# A helical minibinder against a Halomonas chromosome segregation ATPase

A lone tyrosine, the site's only aromatic residue, lay among leucines, a methionine and many charged side chains on the helices of the target, a chromosome segregation ATPase from Halomonas.

Target sequence: MRKHMKPGYTLTFGTLVLLLGGCASTGDPREGGLFGGVQGLSSGTYDQRVREREDRLAALRDTQSELAEERQSLDHSRAGAERQLAVETRRLADLQGDTSQLRAELNRLSAEQGVQDSRVAGLRERLESLQAGMDRQQNALDALEGSGVSDTELDRRRRELLAQREALREEYDLLMSLTLDLAR

Starting binder, 63 residues: MEELRKKAKELARKYPSNGDVKEAARLVLEDLGDEISSFTDTEIRILALMIKREIRKAKEEAE

The two are predicted to dock like this:
């Protein structure tokens, strides 16, 4: 067997060791060739190499299995994060609509009671500022939806926006209560 | 007025969150009945906004 590849190939364990079902040889003279020497000398080393290859293949299969399980877990986590982002977007849209309606009622109240109450002007300005804050958050949620960031970053940014939405909601609740008090 | 707001909020939390929020708010206003009989139309519309917000909060908590 020459394969010197070399063979060495040769002596070494020859390569053409083939297939064989167990056949032949290396190229080495004194070293035993195609017949007894090569097979006898290389059989222990061949068994060790086969076991090492089998161990590496088993390790690769285990790694591939672990990666496949991790991918499936990450896919489920991302789907959940995207659903939560959609829920937060819908809730913000509801709050924006409620703010718009409250602004309309404040305008109606102002017309009914006459114009010049400084409390009406103050509430109107705060409601306009609140609406602007909600519009900015809607833009941030839209940008996050299209961002392609990692699942961990998506969740982190979503939670930050949730905290901001809660502050906007608290301001809405306060302004609502003040508007109702003004109406009485 | 604060007592009325508390009662309205409690009633809003009792209505099913699956239904139309606007209809649920109307039902809460009916349950308040005589307690709001002296309110102007504008006051009732503002109170309805408060009730609608409370119903939405309850829906969000259930989600």
């Amino acid at each position: 067997m020459r394969k010197h590849m070399k063979p060495g190939y040769t002596l070494t364990f020859g390569t053409l060791v083939l297939l064989l079902g167990g056949c032949a040889s290396t190229g080495d003279p004194r070293e035993g060739g195609l017949f007894g020497g090569v097979q006898g000398l290389s059989s222990g080393t061949y068994d060790q190499r086969v076991r090492e290859r089998e161990d590496r293949l088993a390790a690769l299969r285990d790694t591939q299995s672990e990666l496949a399980e991790e991918r499936q877990s990450l896919d489920h986590s991302r789907a959940g994060a995207e659903r939560q982002l959609a829920v937060e977007t819908r809730r913000l849209a509801d709050l924006q609509g409620d703010t718009s309606q409250l602004r309309a009622e404040l305008n109606r109240l102002s017309a009914e009671q006459g114009v010049q109450d400084s409390r009406v002007a103050g509430l109107r300005e705060r409601l306009e500022s609140l609406q602007a804050g909600m519009d900015r958050q809607q833009n941030a949620l839209d940008a996050l939806e299209g961002s392609g960031v990692s699942d961990t970053e998506l969740d982190r940014r979503r939670r930050e926006l949730l905290a901001q939405r809660e502050a906007l909601r608290e301001e809405y609740d306060l302004l609502m209560s003040l508007t109702l008090d003004l109406a009485r | 007025m604060e007592e009325l707001r508390k009662k309205a909020k409690e009633l809003a939390r009792k209505y099913p969150s699956n239904g139309d929020v606007k209809e649920a708010a109307r039902l809460v206003l009916e349950d308040l009945g005589d307690e709001i009989s002296s309110f102007t139309d504008t006051e009732i519309r503002i109170l309805a906004l408060m009730i609608k917000r409370e119903i939405r909060k309850a829906k969000e908590e259930a989600e």

All structures and binding effects described here were calculated, and none was measured. Substitutions always refer to the binder, and each mutant was compared with its parent sequence, the best design up to that point.

## Helix 3 and the N-terminus

M1→W with R53→I weakened predicted binding. W1 gained a hydrogen bond to target D181 but left target R184. On helix 3, R53 had touched target L95 and Y172 and formed a salt bridge with D98, whereas I53 only rested against target R169. The lost charge pair may have mattered, though neither substitution was tested alone.

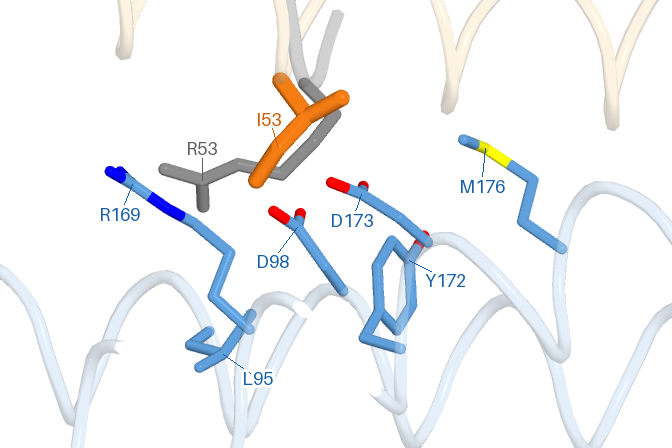
R53→I, old side chain gray and new orange, with target L95, D98, R169, Y172, D173 and M176 in blue. In every panel, a dashed line is a polar contact in that particular model; some don't hold up in repeat predictions, and the text doesn't count them.

With R45→M and E60→Q, predicted binding was far weaker. The parent's R45 had paired with target E105, and its E60 with target R165. Neutral side chains could not form those salt bridges, but the mutant could not be placed reliably, so the cause remained uncertain.

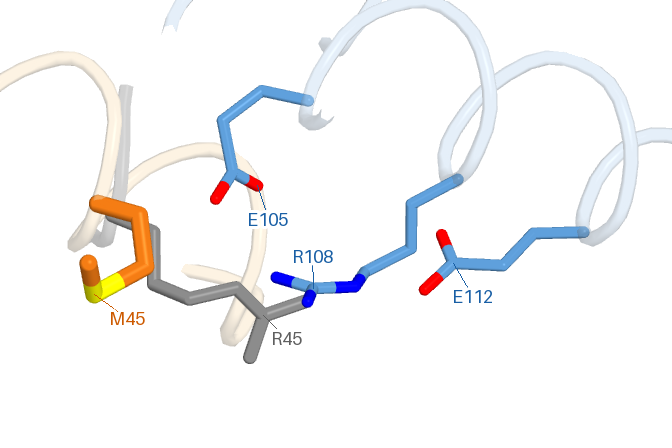
R45→M beside target E105, R108 and E112.

E43→D and K57→E also made predicted binding much weaker, leaving no dependable model of the complex. Aspartate shortened the side chain that had paired with target R184, while E57 put an acid where lysine had paired with target D173, plausibly turning attraction into repulsion.

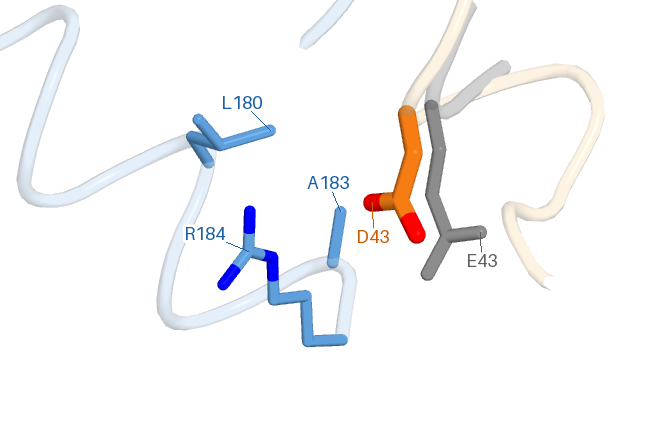
E43→D near target L180, A183 and R184.

Combining I46→N with M50→Y greatly weakened predicted binding. I46 had lain against target E105 and L180, and M50 against target M176. A polar amide and a bulky ring may have suited this largely nonpolar patch poorly, although no trustworthy arrangement emerged to show it.

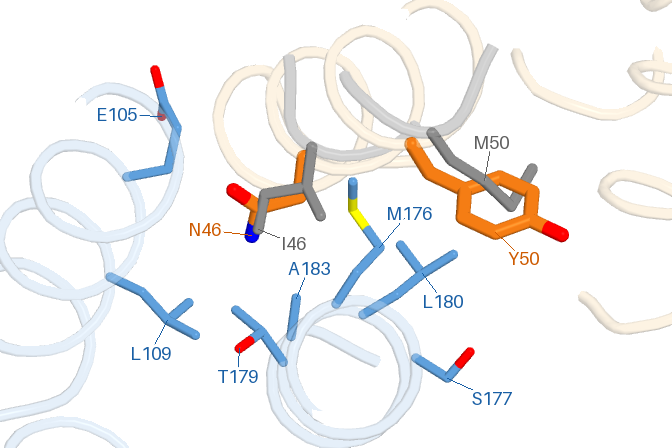
I46→N and M50→Y, overlaid on the parent's pose, near target E105, M176 and L180.

The mutant carrying E43→Q and L47→K had weaker predicted binding. Q43 hydrogen-bonded to the backbone of target A183 but gave up the salt bridge to R184. K47 leaned on target L180, which L47 had only grazed. The added packing apparently did not offset the losses, so the starting design remained the parent sequence.

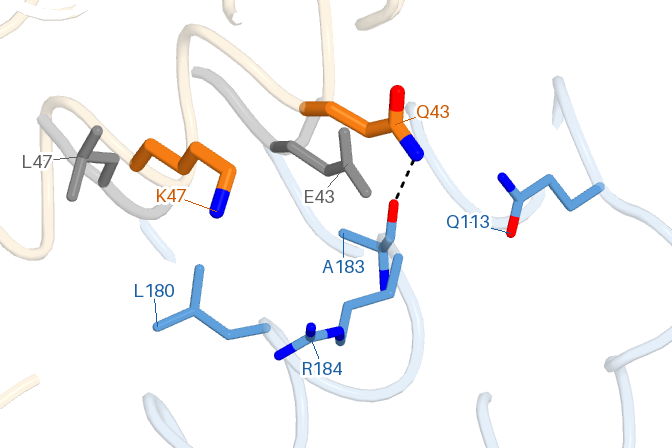
E43→Q and L47→K, with the parent overlaid on the mutant's pose, near target Q113, L180, A183 and R184.

## The first turns of helix 3 and the preceding loop

K22→D with T42→I strengthened predicted binding, and both were carried forward. T42 had touched target L109 and hydrogen-bonded to E112; I42 packed against both. A larger nonpolar side chain beside a leucine offered a likely explanation. Position 22, on helix 2, had no lasting target contact, but an indirect contribution could not be excluded.

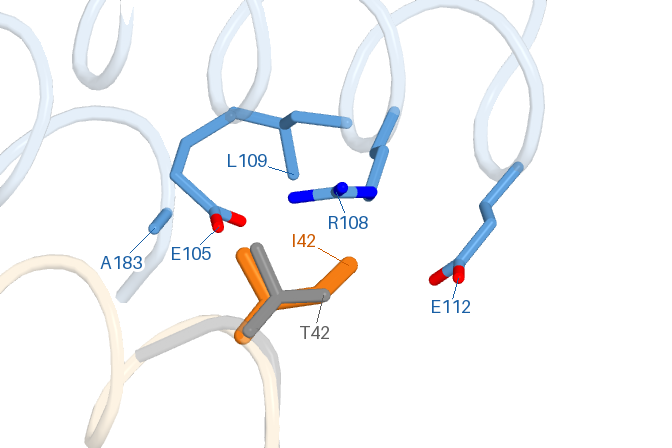
T42→I among target E105, R108, L109, E112 and A183.

After F39→Q and I46→Q, predicted binding was far weaker, and the binder's placement was unresolved. Loop residue F39 had no consistent contact in this parent, whereas I46 met target E105 and L180. Suspicion therefore fell on position 46, again made polar.

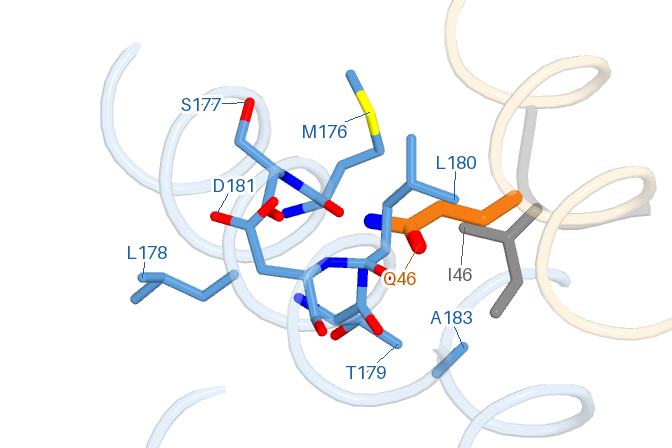
I46→Q, overlaid on the parent's pose, near target M176, T179, L180 and A183.

R45→K and M50→I gave stronger predicted binding and entered the parent sequence. K45 still lay against target E105 and near the like-charged R108, but lacked the salt bridge to E105. I50 kept methionine's contact with target M176. Elsewhere, binder D41 gained a salt bridge to target R108, while binder E43 and L49 reached target L180 and D98, respectively. The benefit may thus have come from how the surrounding helix settled.

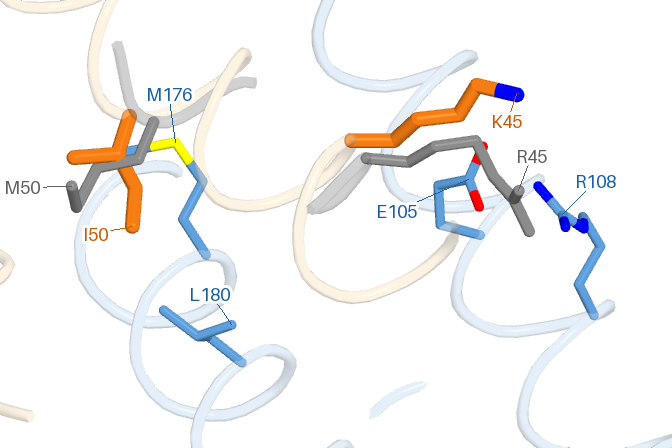
R45→K and M50→I with target E105, R108, M176 and L180.

Pairing F39→N with I42→E sharply weakened predicted binding. F39 had touched target R184 in this parent, and N39 did not. E42 still met target L109 but brought negative charge close to E112, a plausible source of repulsion. The bridge from binder D41 to target R108 also disappeared.

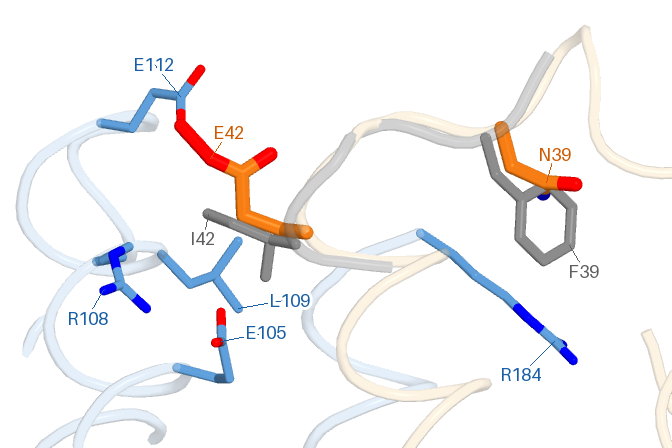
I42→E and F39→N with target E105, R108, L109, E112 and R184.

## Helix 2 and the preceding loop

S17→N and E23→T left predicted binding about the same and were not kept. Neither position engaged the target steadily, before or after substitution.

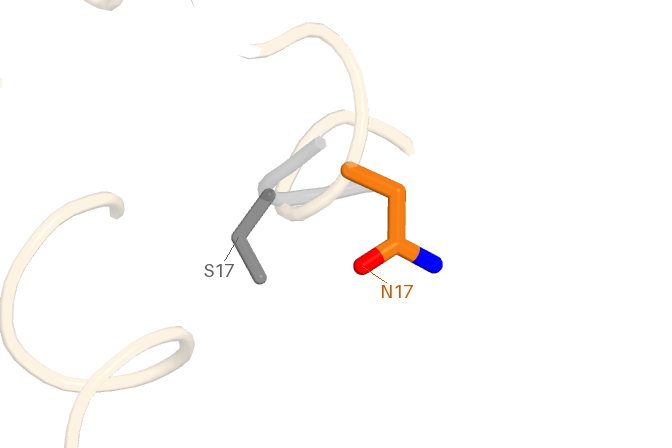
S17→N, with no target residue near enough to draw.

## The middle and end of helix 3

With R53→Y and E60→Q, predicted binding hardly changed, and the parent sequence stood. By now R53 paired with target D173 but sat near the positive R169. Y53 instead hydrogen-bonded to target R169 and packed against Y172, D173 and M176. Q60 stayed against target R91 but lost the salt bridges to R91 and R169. Gains and losses may have cancelled.

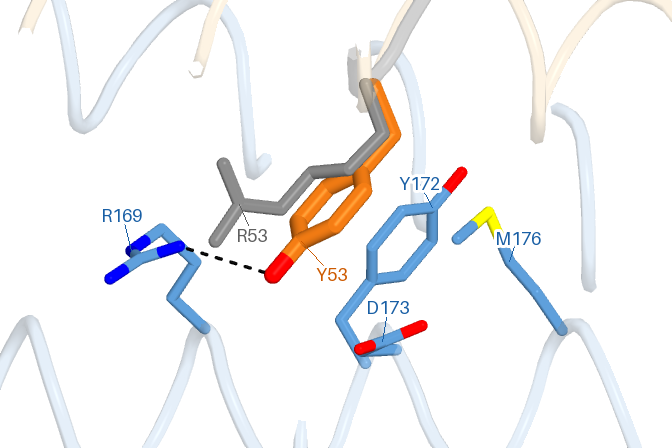
R53→Y among target R169, Y172, D173 and M176.

F39→L with L49→M produced much weaker predicted binding. L39 lost the contact with target R184, and M49 kept target Q101 and L102 but left D98. Salt bridges from binder D41 and E43 to target R108 and R184 vanished too. Both substitutions preserved nonpolar character, suggesting that shape mattered at one or both positions.

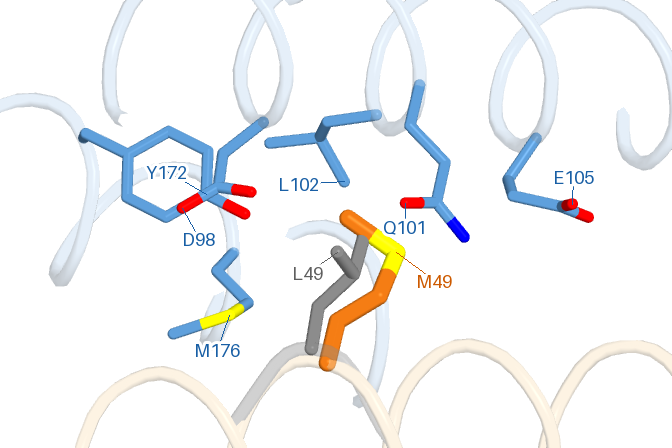
L49→M near target D98, Q101, L102, E105, Y172 and M176.

L4→I and R53→S made predicted binding stronger, and both were retained. Position 4, on helix 1, made no persistent target contact. S53 hydrogen-bonded to target D173 without placing a positive charge beside R169. Binder K57 now paired with target D173, and binder E60 with target R165, although binder E43 lost target R184. The small serine may have relieved repulsion and made room for K57.

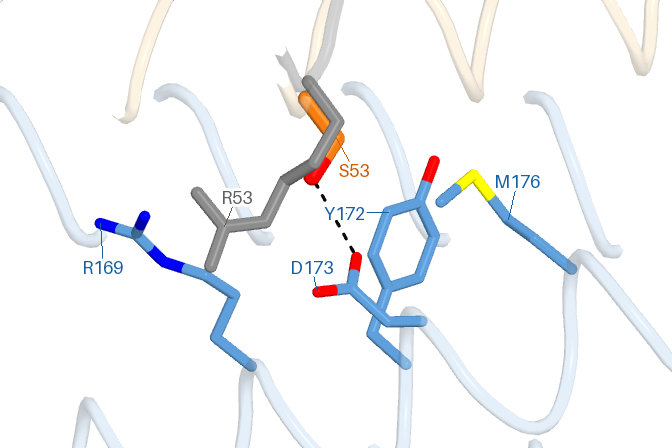
R53→S beside target R169, Y172, D173 and M176.

For L49→I with E60→W, predicted binding was far weaker. I49, branched closer to the backbone than leucine, kept target Q101 but lost D98 and L102. W60 touched target R91 and hydrogen-bonded to it through the binder's backbone, but forfeited the salt bridges to target R165 and R169. Either loss could have contributed.

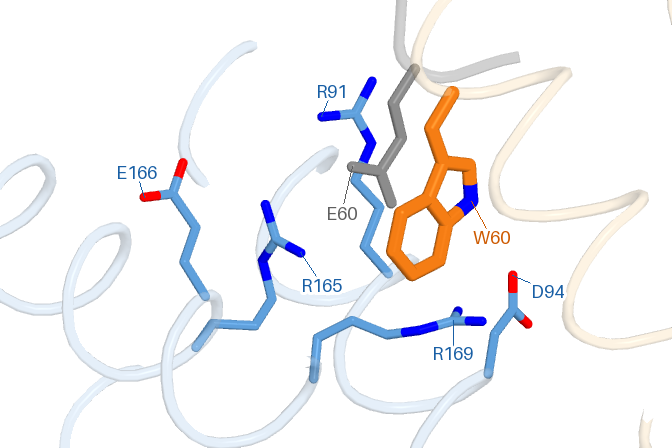
E60→W among target R91, D94, R165, E166 and R169.

D31→E and I50→M had little effect on predicted binding and were dropped. Position 31 had no stable target partner, and M50 met target M176 as I50 had. This reversal hinted that isoleucine had not been the main source of the earlier gain with K45, though the background had since changed.

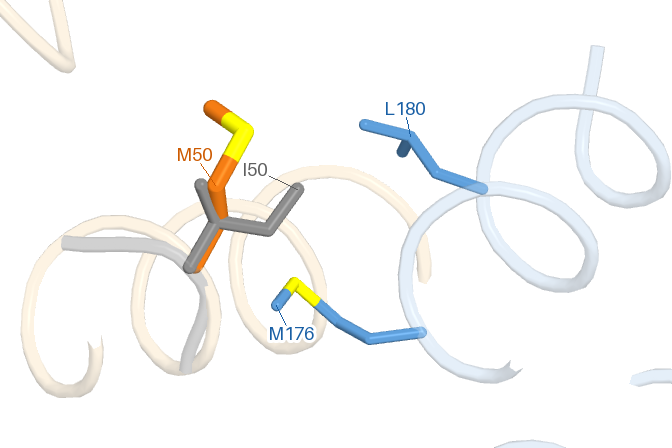
I50→M beside target M176 and L180.

## The periphery of the interface

K9→E with S17→H left predicted binding essentially level, and neither was adopted. Neither position held a regular target contact. Binder R5 lost its salt bridge to target D181, at no evident cost.

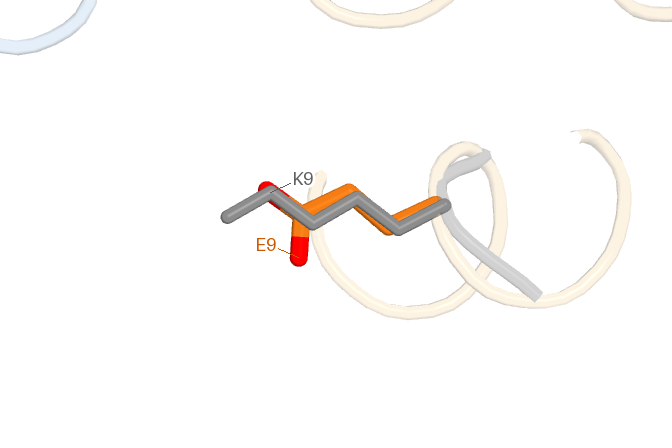
K9→E, with no target residue close enough to show.

After D20→T and K59→Q, predicted binding was similar to that of the parent sequence, which was kept. Neither position contacted the target consistently, and the separation of binder I46 from target L102 made no apparent difference.

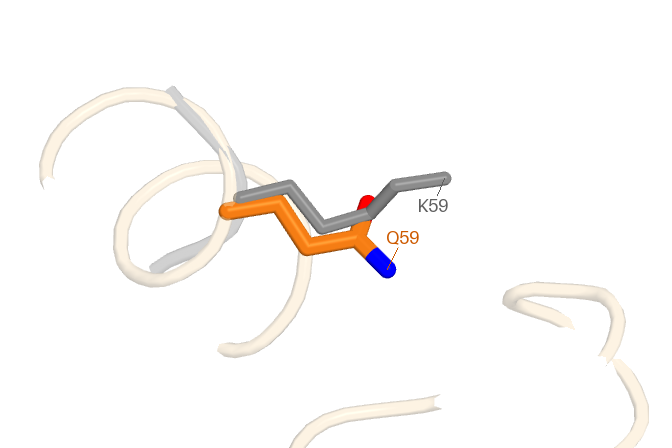
K59→Q, with no target residue within drawing range.

## The whole interface

The best design carried L4→I, K22→D, T42→I, R45→K, M50→I and R53→S. Its interface was modelled with confidence, and its predicted binding was far stronger than that of the starting design.

Final sequence: MEEIRKKAKELARKYPSNGDVDEAARLVLEDLGDEISSFTDIEIKILALIIKSEIRKAKEEAE

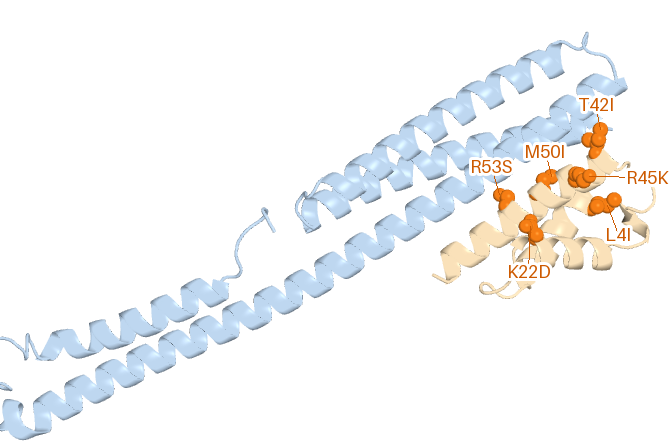
The final complex, target pale blue and binder pale orange, with side chains that differ from the start as orange spheres.

The predictions favored a nonpolar stripe along binder helix 3: I42 against target L109, I46 against L102 and L180, L49 against Q101 and L102, and isoleucine or methionine at 50 against M176. Beyond it, they favored a small polar residue at binder position 53, facing target D173. Complementary charges flanked the stripe, with binder D41 at target R108, binder K52, R56 and K57 along the target's acidic D94, D98 and D173, and binder E60 and E63 among target R90, R91, R165 and R169.

Because substitutions came in pairs, the warnings were inferences. The predictions disfavored binders with an acid at 42 or 57 facing a target acid, a polar amide at 46, a differently shaped replacement for leucine at 49, or a bulky ring at 50 or 60.